# Side-chain requirements for an antibody Fv against the KH domain of uS3

A surface that mixes opposite charges with small nonpolar patches poses a chemical problem: a binder must replace the water around polar groups without bringing like charges together. The site considered here, on the KH type-2 domain of small ribosomal subunit protein uS3 from Saccharolobus solfataricus, sets glutamates and arginines beside exposed β-strands.

Target sequence: IDEYLAKQYYNAEYAGVEVLKTPIGTRVIIYAGRPSMIIGRGGRNIKQLAQIFEKVFGLENPQITITNVE

Starting Fv: VH: QVQLVQSGAEVKKPGASVKVSCKASGYNVLLRLIHWVRQAPGQGLEWMGRILLKFGYTKYAPRLQDRVTMTRDTSTSTVYMELSSLRSEDTAVYYCARLPDSGETYWGQGTTVTVSS VL: DVVMTQSPLSLPVTLGQPASISCKSSQSLVDDDGINYLNWFQQRPGQSPRRLIYWASKRQSGVPDRFSGSGSGTDFTLKISRVEAEDVGVYYCMQSFQAPRTFGQGTRLEIK

Predicted starting complex, target first:
Amino acid sequence: IDEYLAKQYYNAEYAGVEVLKTPIGTRVIIYAGRPSMIIGRGGRNIKQLAQIFEKVFGLENPQITITNVE
Amino acid sequence: QVQLVQSGAEVKKPGASVKVSCKASGYNVLLRLIHWVRQAPGQGLEWMGRILLKFGYTKYAPRLQDRVTMTRDTSTSTVYMELSSLRSEDTAVYYCARLPDSGETYWGQGTTVTVSS
Amino acid sequence: DVVMTQSPLSLPVTLGQPASISCKSSQSLVDDDGINYLNWFQQRPGQSPRRLIYWASKRQSGVPDRFSGSGSGTDFTLKISRVEAEDVGVYYCMQSFQAPRTFGQGTRLEIK
Repeated sequence: IDEYLAKQYYNAEYAGVEVLKTPIGTRVIIYAGRPSMIIGRGGRNIKQLAQIFEKVFGLENPQITITNVE
Repeated sequence: QVQLVQSGAEVKKPGASVKVSCKASGYNVLLRLIHWVRQAPGQGLEWMGRILLKFGYTKYAPRLQDRVTMTRDTSTSTVYMELSSLRSEDTAVYYCARLPDSGETYWGQGTTVTVSS
Repeated sequence: DVVMTQSPLSLPVTLGQPASISCKSSQSLVDDDGINYLNWFQQRPGQSPRRLIYWASKRQSGVPDRFSGSGSGTDFTLKISRVEAEDVGVYYCMQSFQAPRTFGQGTRLEIK
């Protein structure tokens, strides 16, 4: 996951990821200096990313949060 | 009050390594990117890389990636830049800095590293 | 790597007169939202650099309004409307659009 995010969002000042198991699924916290580049217009990129995490990386019910770093 | 305080000047021989420290203070320092920028005497500025204090995630300039390592110690809020296989052209002032896209910037005082035979 | 080219490299200016510094990038620095990731720094003799301008035209807090930035895409300009003695130093543009962040060669501003 980390390698994928670093490659896909190299212009977003990507700075790490946390993956946490929860009772209802998986919490994914992405740290970036330019969150809007990861979120995309209307959340388009974040929706695509959730599908990739579920279907490619096998995460159960991924819930994605973007945390700004400066 | 945000402050970046660097370790003192160093004199090294070619082929050695140097490790410069940068202690950060202020709120929320764990979620701040610390950049390293160097300046050879009478020359311009060269970006070396950056590190996130919280995870130690790094991005290096491709020209230096084989010789530079950045690390951190979260308990002391300190980042380190190590440059190996030193050459005379590595003689420079080394700065740590916070360089957000739109917020306030902060620079360390600079650390002079001299590489001489 | 994005190559940043400044001109002139040396800029003698009469006190009280305007100054203008050009910076050109080898590729566009504008994102999909129209933000230009171009920064201007000032380095006074013996000091650490200080950012004057970010996003091509936004003045950093505490920077006098005689400093202004303009441009978009690949062509950028820093202007000083009335040069003062404390403006002596070297000025650098820097792109922060992509890693590695890269600087222009610098423009040395001197009072003639």

All structures and binding effects come from computation rather than experiment. Binder residues carry the prefix H: (heavy chain) or L: (light chain), target residues have none, and numbering is sequential along each chain. Each variant is compared with the template, the best design up to that point.

## The heavy-chain loops and the light-chain rim

The edit H:R50Y, in CDR-H2, lowers predicted affinity. The arginine forms a salt bridge with E13 and a hydrogen bond to the Y14 backbone. Tyrosine keeps the hydrogen bond and lies against E13, but cannot pair with its charge. In this template, losing that pairing is a plausible cost.

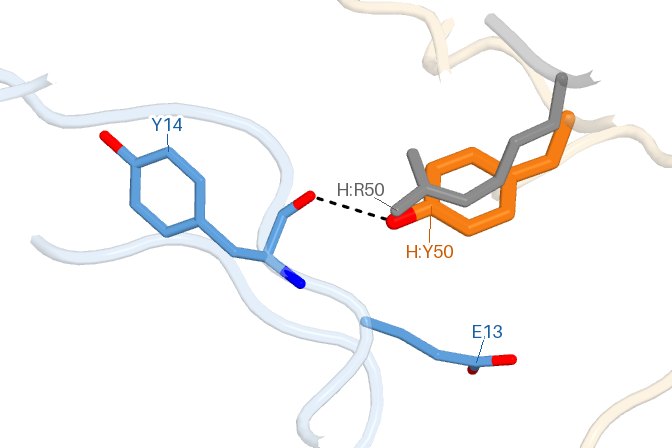
H:R50Y beside E13 and Y14, with the old side chain gray, the new one orange and target residues blue. Throughout, dashed lines are the polar contacts of just the one model drawn; the text counts only contacts that most of the models share.

A variant combining H:L31F, L:Y37S and L:F97L is predicted to bind far more weakly. In the template, H:L31 touches Y31 and V69 and shares a backbone hydrogen bond with E70, L:Y37 rests against R34 and M37, and the L:F97 backbone bonds to R34. The variant cannot be placed reliably on the target, so its contacts are unknown, and no single edit can be blamed.

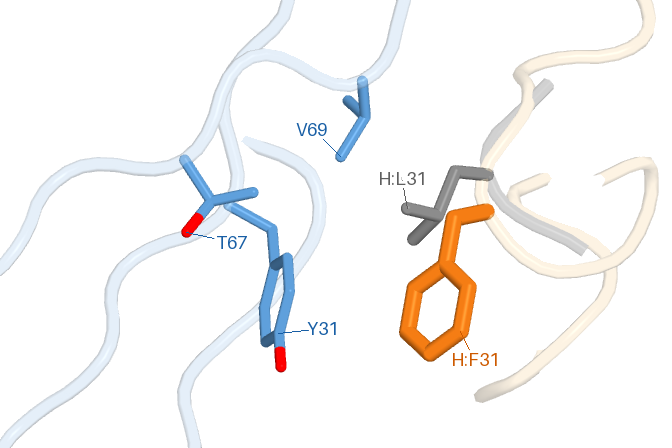
H:L31F with Y31, T67 and V69.

With H:P100S in CDR-H3, predicted affinity decreases. Proline and serine both contact E70, but CDR-H1 rearranges: H:L31 loses its backbone bond to E70, while H:R32 and H:L33 gain bonds to the target backbone. These offsetting changes do not clearly explain the decrease.

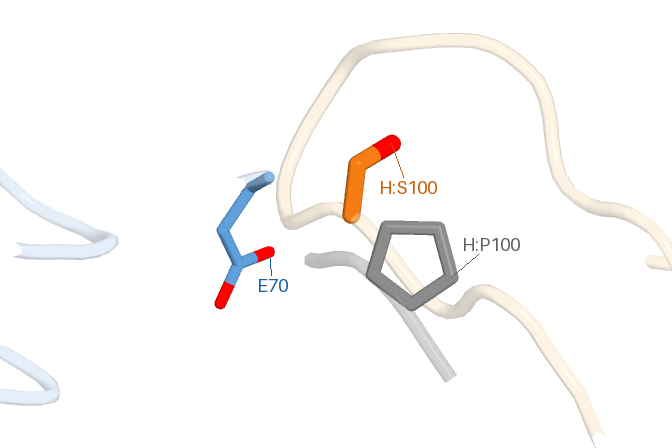
H:P100S beside E70.

The CDR-L3 edit L:Q98Y is predicted to be neutral. Glutamine only grazes N11 and tyrosine finds no lasting partner, suggesting that this position contributes little. Neighboring L:F97 trades its bond to R34 for contact with M37. The edit is not kept.

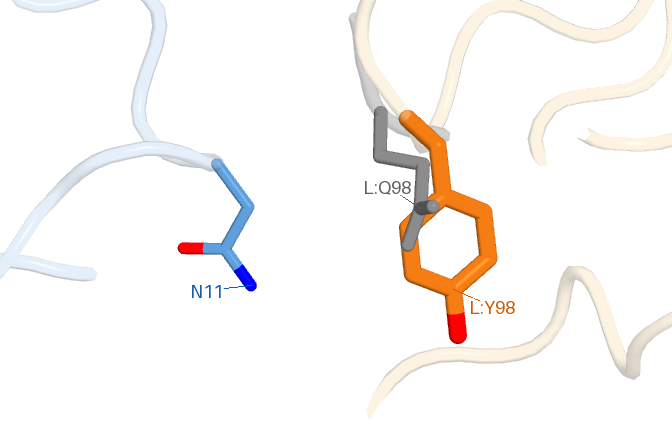
L:Q98Y near N11.

Reversing a CDR-H3 charge with H:D101K is predicted to destabilize the complex severely. The aspartate forms a salt bridge with R34, whereas the lysine variant yields no dependable binding geometry. Lysine would remove that attraction and probably repel the arginine.

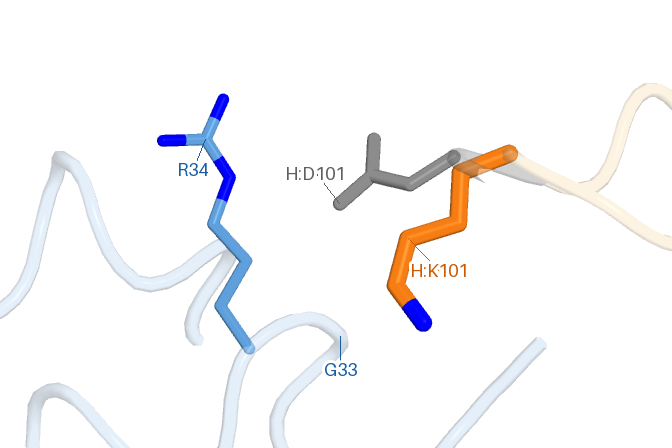
H:D101K with G33 and R34.

## The strand face and the neighborhood of E13

When H:L31E, H:F55L and L:R101Y are made together, predicted affinity increases. H:E31 contacts T67, giving up the leucine's contacts with Y31, V69 and E70. H:L55 retains the phenylalanine's contacts with E18 and Y31 and also reaches G16. L:R101 pairs with E13 but sits near the positive R34, whereas tyrosine hydrogen-bonds to E13 without that repulsion.

Relief of this charge conflict may contribute, although no edit is tested alone. Meanwhile, H:R50 loses its salt bridge and its bond to Y14, and now simply leans on E13. All three edits enter the template.

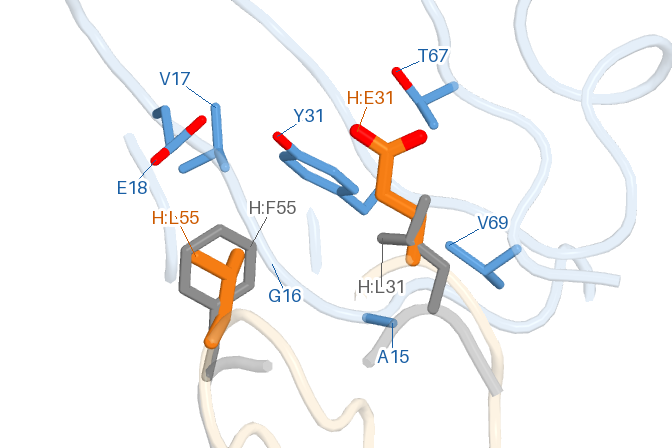
H:F55L and H:L31E with target residues including G16, E18, Y31 and T67.

Predicted affinity is much lower for the combination of H:R32Y, H:Y57F and L:Y37R. H:Y32 still touches E70 but lacks the arginine's hydrogen bond to the N68 backbone. H:F57 keeps G16 and exchanges Y14 and A15 for D2. L:R37 puts a positive charge against R34, where the template has a neutral ring. That repulsion is a plausible contributor, but its share is unresolved.

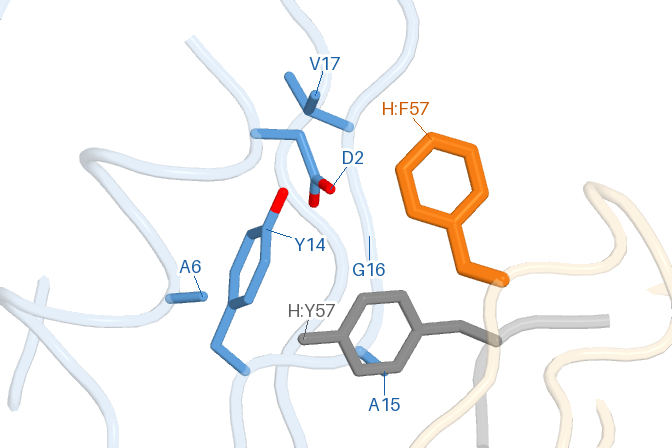
H:Y57F with target residues including D2, Y14, A15 and G16.

On its own, H:Y57F is predicted to be deleterious. The ring stays on A15 and G16 but leaves Y14 and meets D2, so the hydroxyl may help to seat it. The penalty is smaller than in the preceding variant, implying an added cost from one or both of the other edits there.

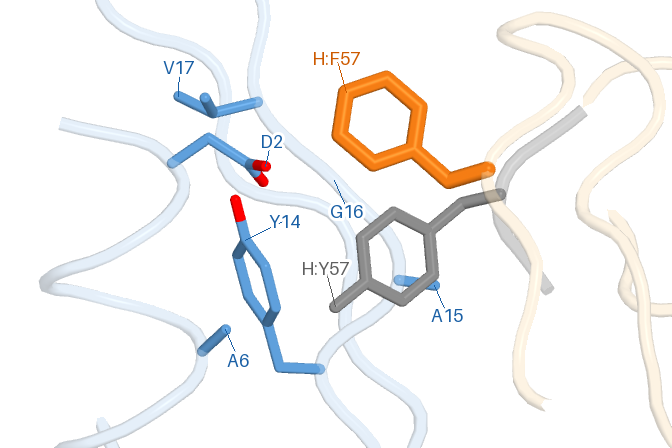
The single edit H:Y57F near D2, Y14, A15 and G16.

## Around V69 and E70

Made in the current template, H:P100S leaves predicted affinity essentially unchanged. Serine again preserves contact with E70, while H:R50 regains its salt bridge to E13 and H:D101 no longer rests against E70. The cost of serine seems to depend on its surroundings. Proline is retained.

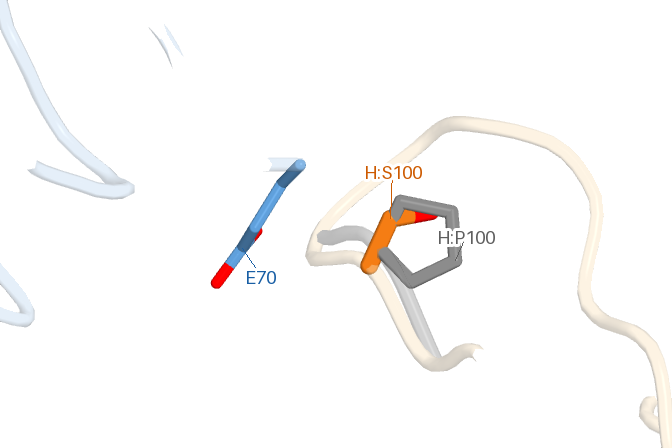
H:P100S next to E70.

At the same position, H:P100F sharply decreases predicted affinity. Phenylalanine also contacts E70, but H:R32 shifts its packing from E70 to V69. A bulky ring may crowd this end of the target in a way that proline and serine do not.

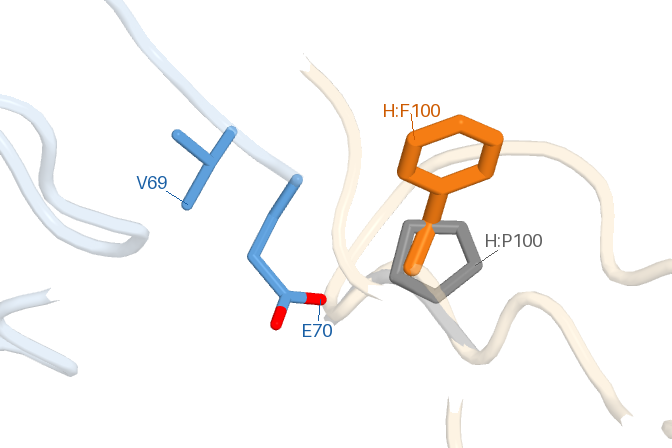
H:P100F with V69 and E70.

The variant carrying H:L33I, L:D33E and L:Q98N is predicted to bind more weakly. Isoleucine preserves the leucine's packing and backbone bond with V69, and L:N98 only brushes Y10 and N11. The clearest change is that L:E33 lacks the aspartate's salt bridge to R41. Side-chain length may therefore matter as well as charge, though this edit is not isolated.

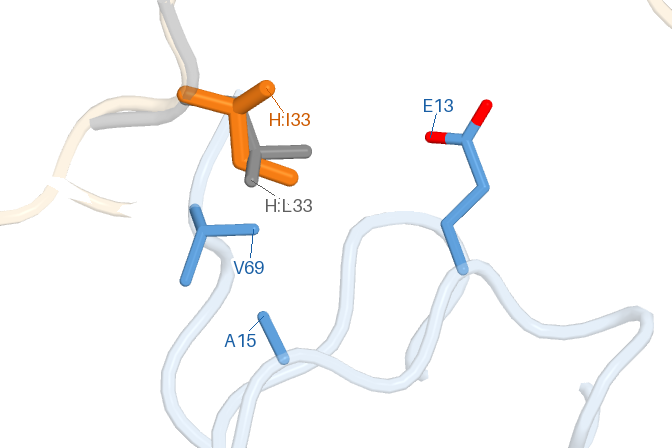
H:L33I with E13, A15 and V69.

Together, H:L33T, H:P100R and L:F97D are predicted to destabilize the complex greatly. Threonine keeps the backbone bond to V69 but loses the leucine's nonpolar contact. H:R100 touches E70, as proline does, without forming a salt bridge, and L:D97 preserves the backbone bond to R34. Lost packing and added bulk could both contribute.

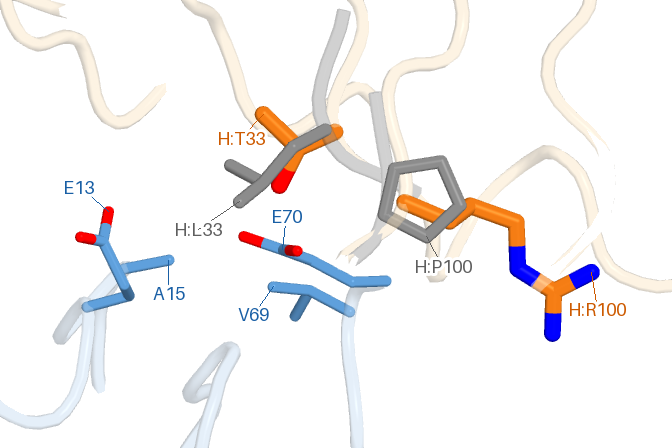
H:L33T and H:P100R with E13, A15, V69 and E70.

## CDR-H2, CDR-H3 and the charged target loops

The aromatic edits H:R32Y, H:L52Y and H:D101W jointly give a far lower predicted affinity. H:Y32 loses the arginine's hold on N68 and E70, while H:Y52 covers A15, Y31 and V69 as leucine does. H:W101 lies against E13 and E70 and bonds to the G33 backbone, but forfeits the salt bridge to R34. A cost from that loss would agree with H:D101K, although the other edits may share responsibility.

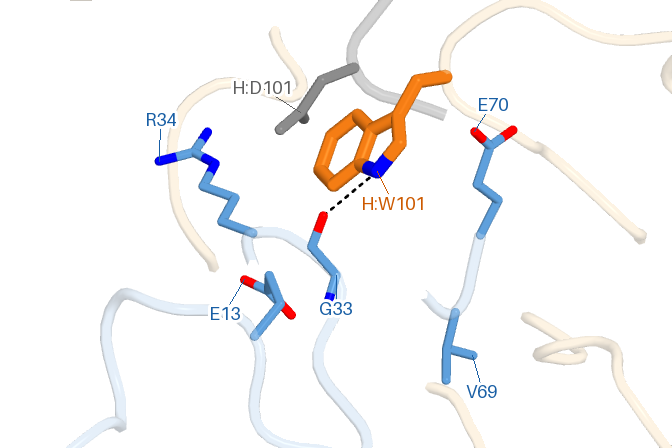
H:D101W with E13, G33, R34, V69 and E70.

Another CDR-H3 charge reversal, H:E104K, is predicted to be slightly beneficial. Neither side chain makes a persistent contact with the target, so contacts do not explain the gain. A longer-range attraction to the target's acidic groups is possible. The edit joins the template.

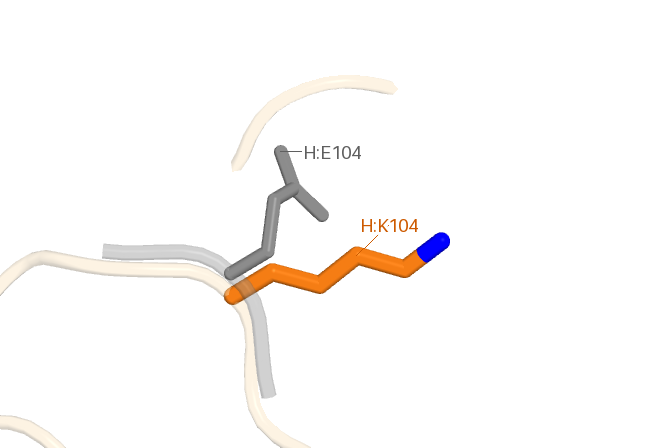
H:E104K, with no target residue close enough to be drawn.

With H:R50Y made in this template, the Fv is predicted to bind more tightly. Here the arginine touches E13 without a salt bridge. Tyrosine keeps that contact and adds a hydrogen bond to the Y14 backbone. In addition, H:K59 bonds to the Y10 backbone, L:A99 meets Y10 and L:Y101 settles against E13.

The same edit is deleterious in the starting design, probably because it removes an ion pair there that this template already lacks. The tyrosine is carried forward.

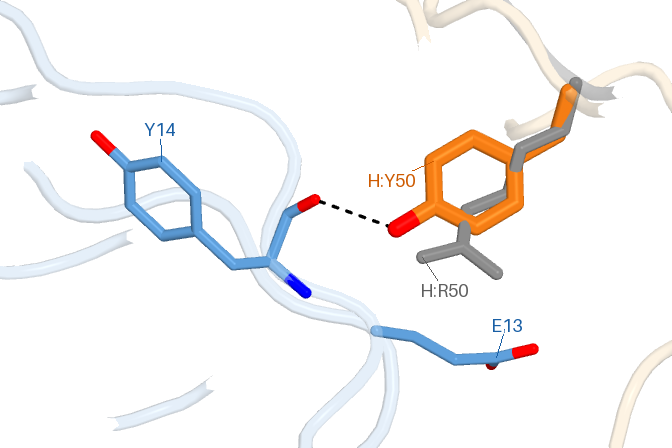
H:R50Y with E13 and Y14.

For H:P100Y, predicted affinity decreases steeply. Tyrosine keeps the proline's contact with E70 and adds hydrogen bonds to it, as does H:H35. However, adjacent H:D101 loses both its salt bridge to R34 and its backbone bond to E70. As with phenylalanine, a large side chain appears to disturb its neighbors, and the new bonds do not compensate.

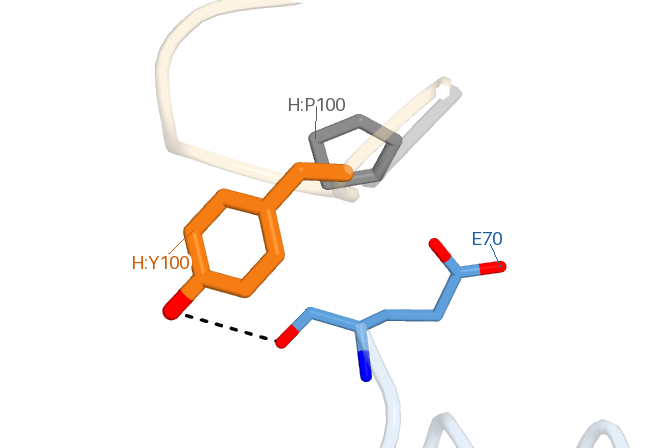
H:P100Y beside E70.

## The interface as a whole

The best design carries H:L31E, H:R50Y, H:F55L, H:E104K and L:R101Y. Its interface is modelled with confidence, and its predicted affinity is far higher than that of the starting Fv.

Final Fv: VH: QVQLVQSGAEVKKPGASVKVSCKASGYNVLERLIHWVRQAPGQGLEWMGYILLKLGYTKYAPRLQDRVTMTRDTSTSTVYMELSSLRSEDTAVYYCARLPDSGKTYWGQGTTVTVSS VL: DVVMTQSPLSLPVTLGQPASISCKSSQSLVDDDGINYLNWFQQRPGQSPRRLIYWASKRQSGVPDRFSGSGSGTDFTLKISRVEAEDVGVYYCMQSFQAPYTFGQGTRLEIK

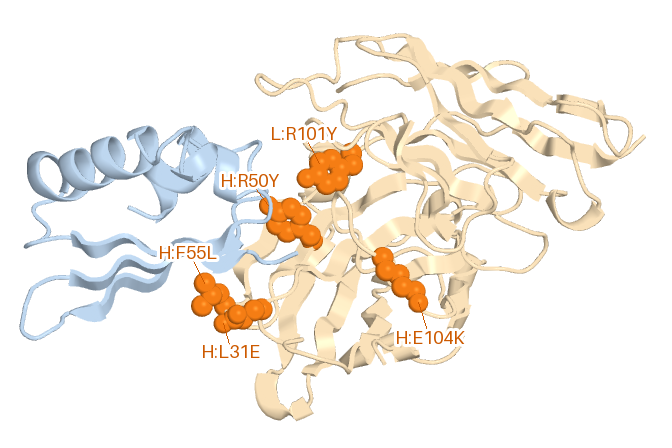
The final complex, with the target pale blue, the binder pale orange and side chains that differ from the start shown as orange spheres.

The predictions favor a binder that meets the target's arginines with aspartates, H:D101 at R34 and, less certainly, L:D33 at R41. R34 is further held by the neutral ring of L:Y37 and the backbones of L:S96 and L:F97. Around E13, the preferred arrangement is a pair of uncharged hydrogen-bonding rings, H:Y50 and L:Y101, with tyrosine at H:50 favored only in the setting where arginine has lost its salt bridge.

On the strands, the favored design places leucines at H:33, H:52 and H:55 and tyrosine at H:57. The target's C-terminal end is held by H:R32 and the H:L33 backbone, and calls for a compact residue, preferably proline, at H:100. The predictions argue against bulky side chains at H:100, positive charge beside R34 and removal of the H:Y57 hydroxyl, and against gaining hydrogen bonds at the expense of the salt bridge between H:D101 and R34.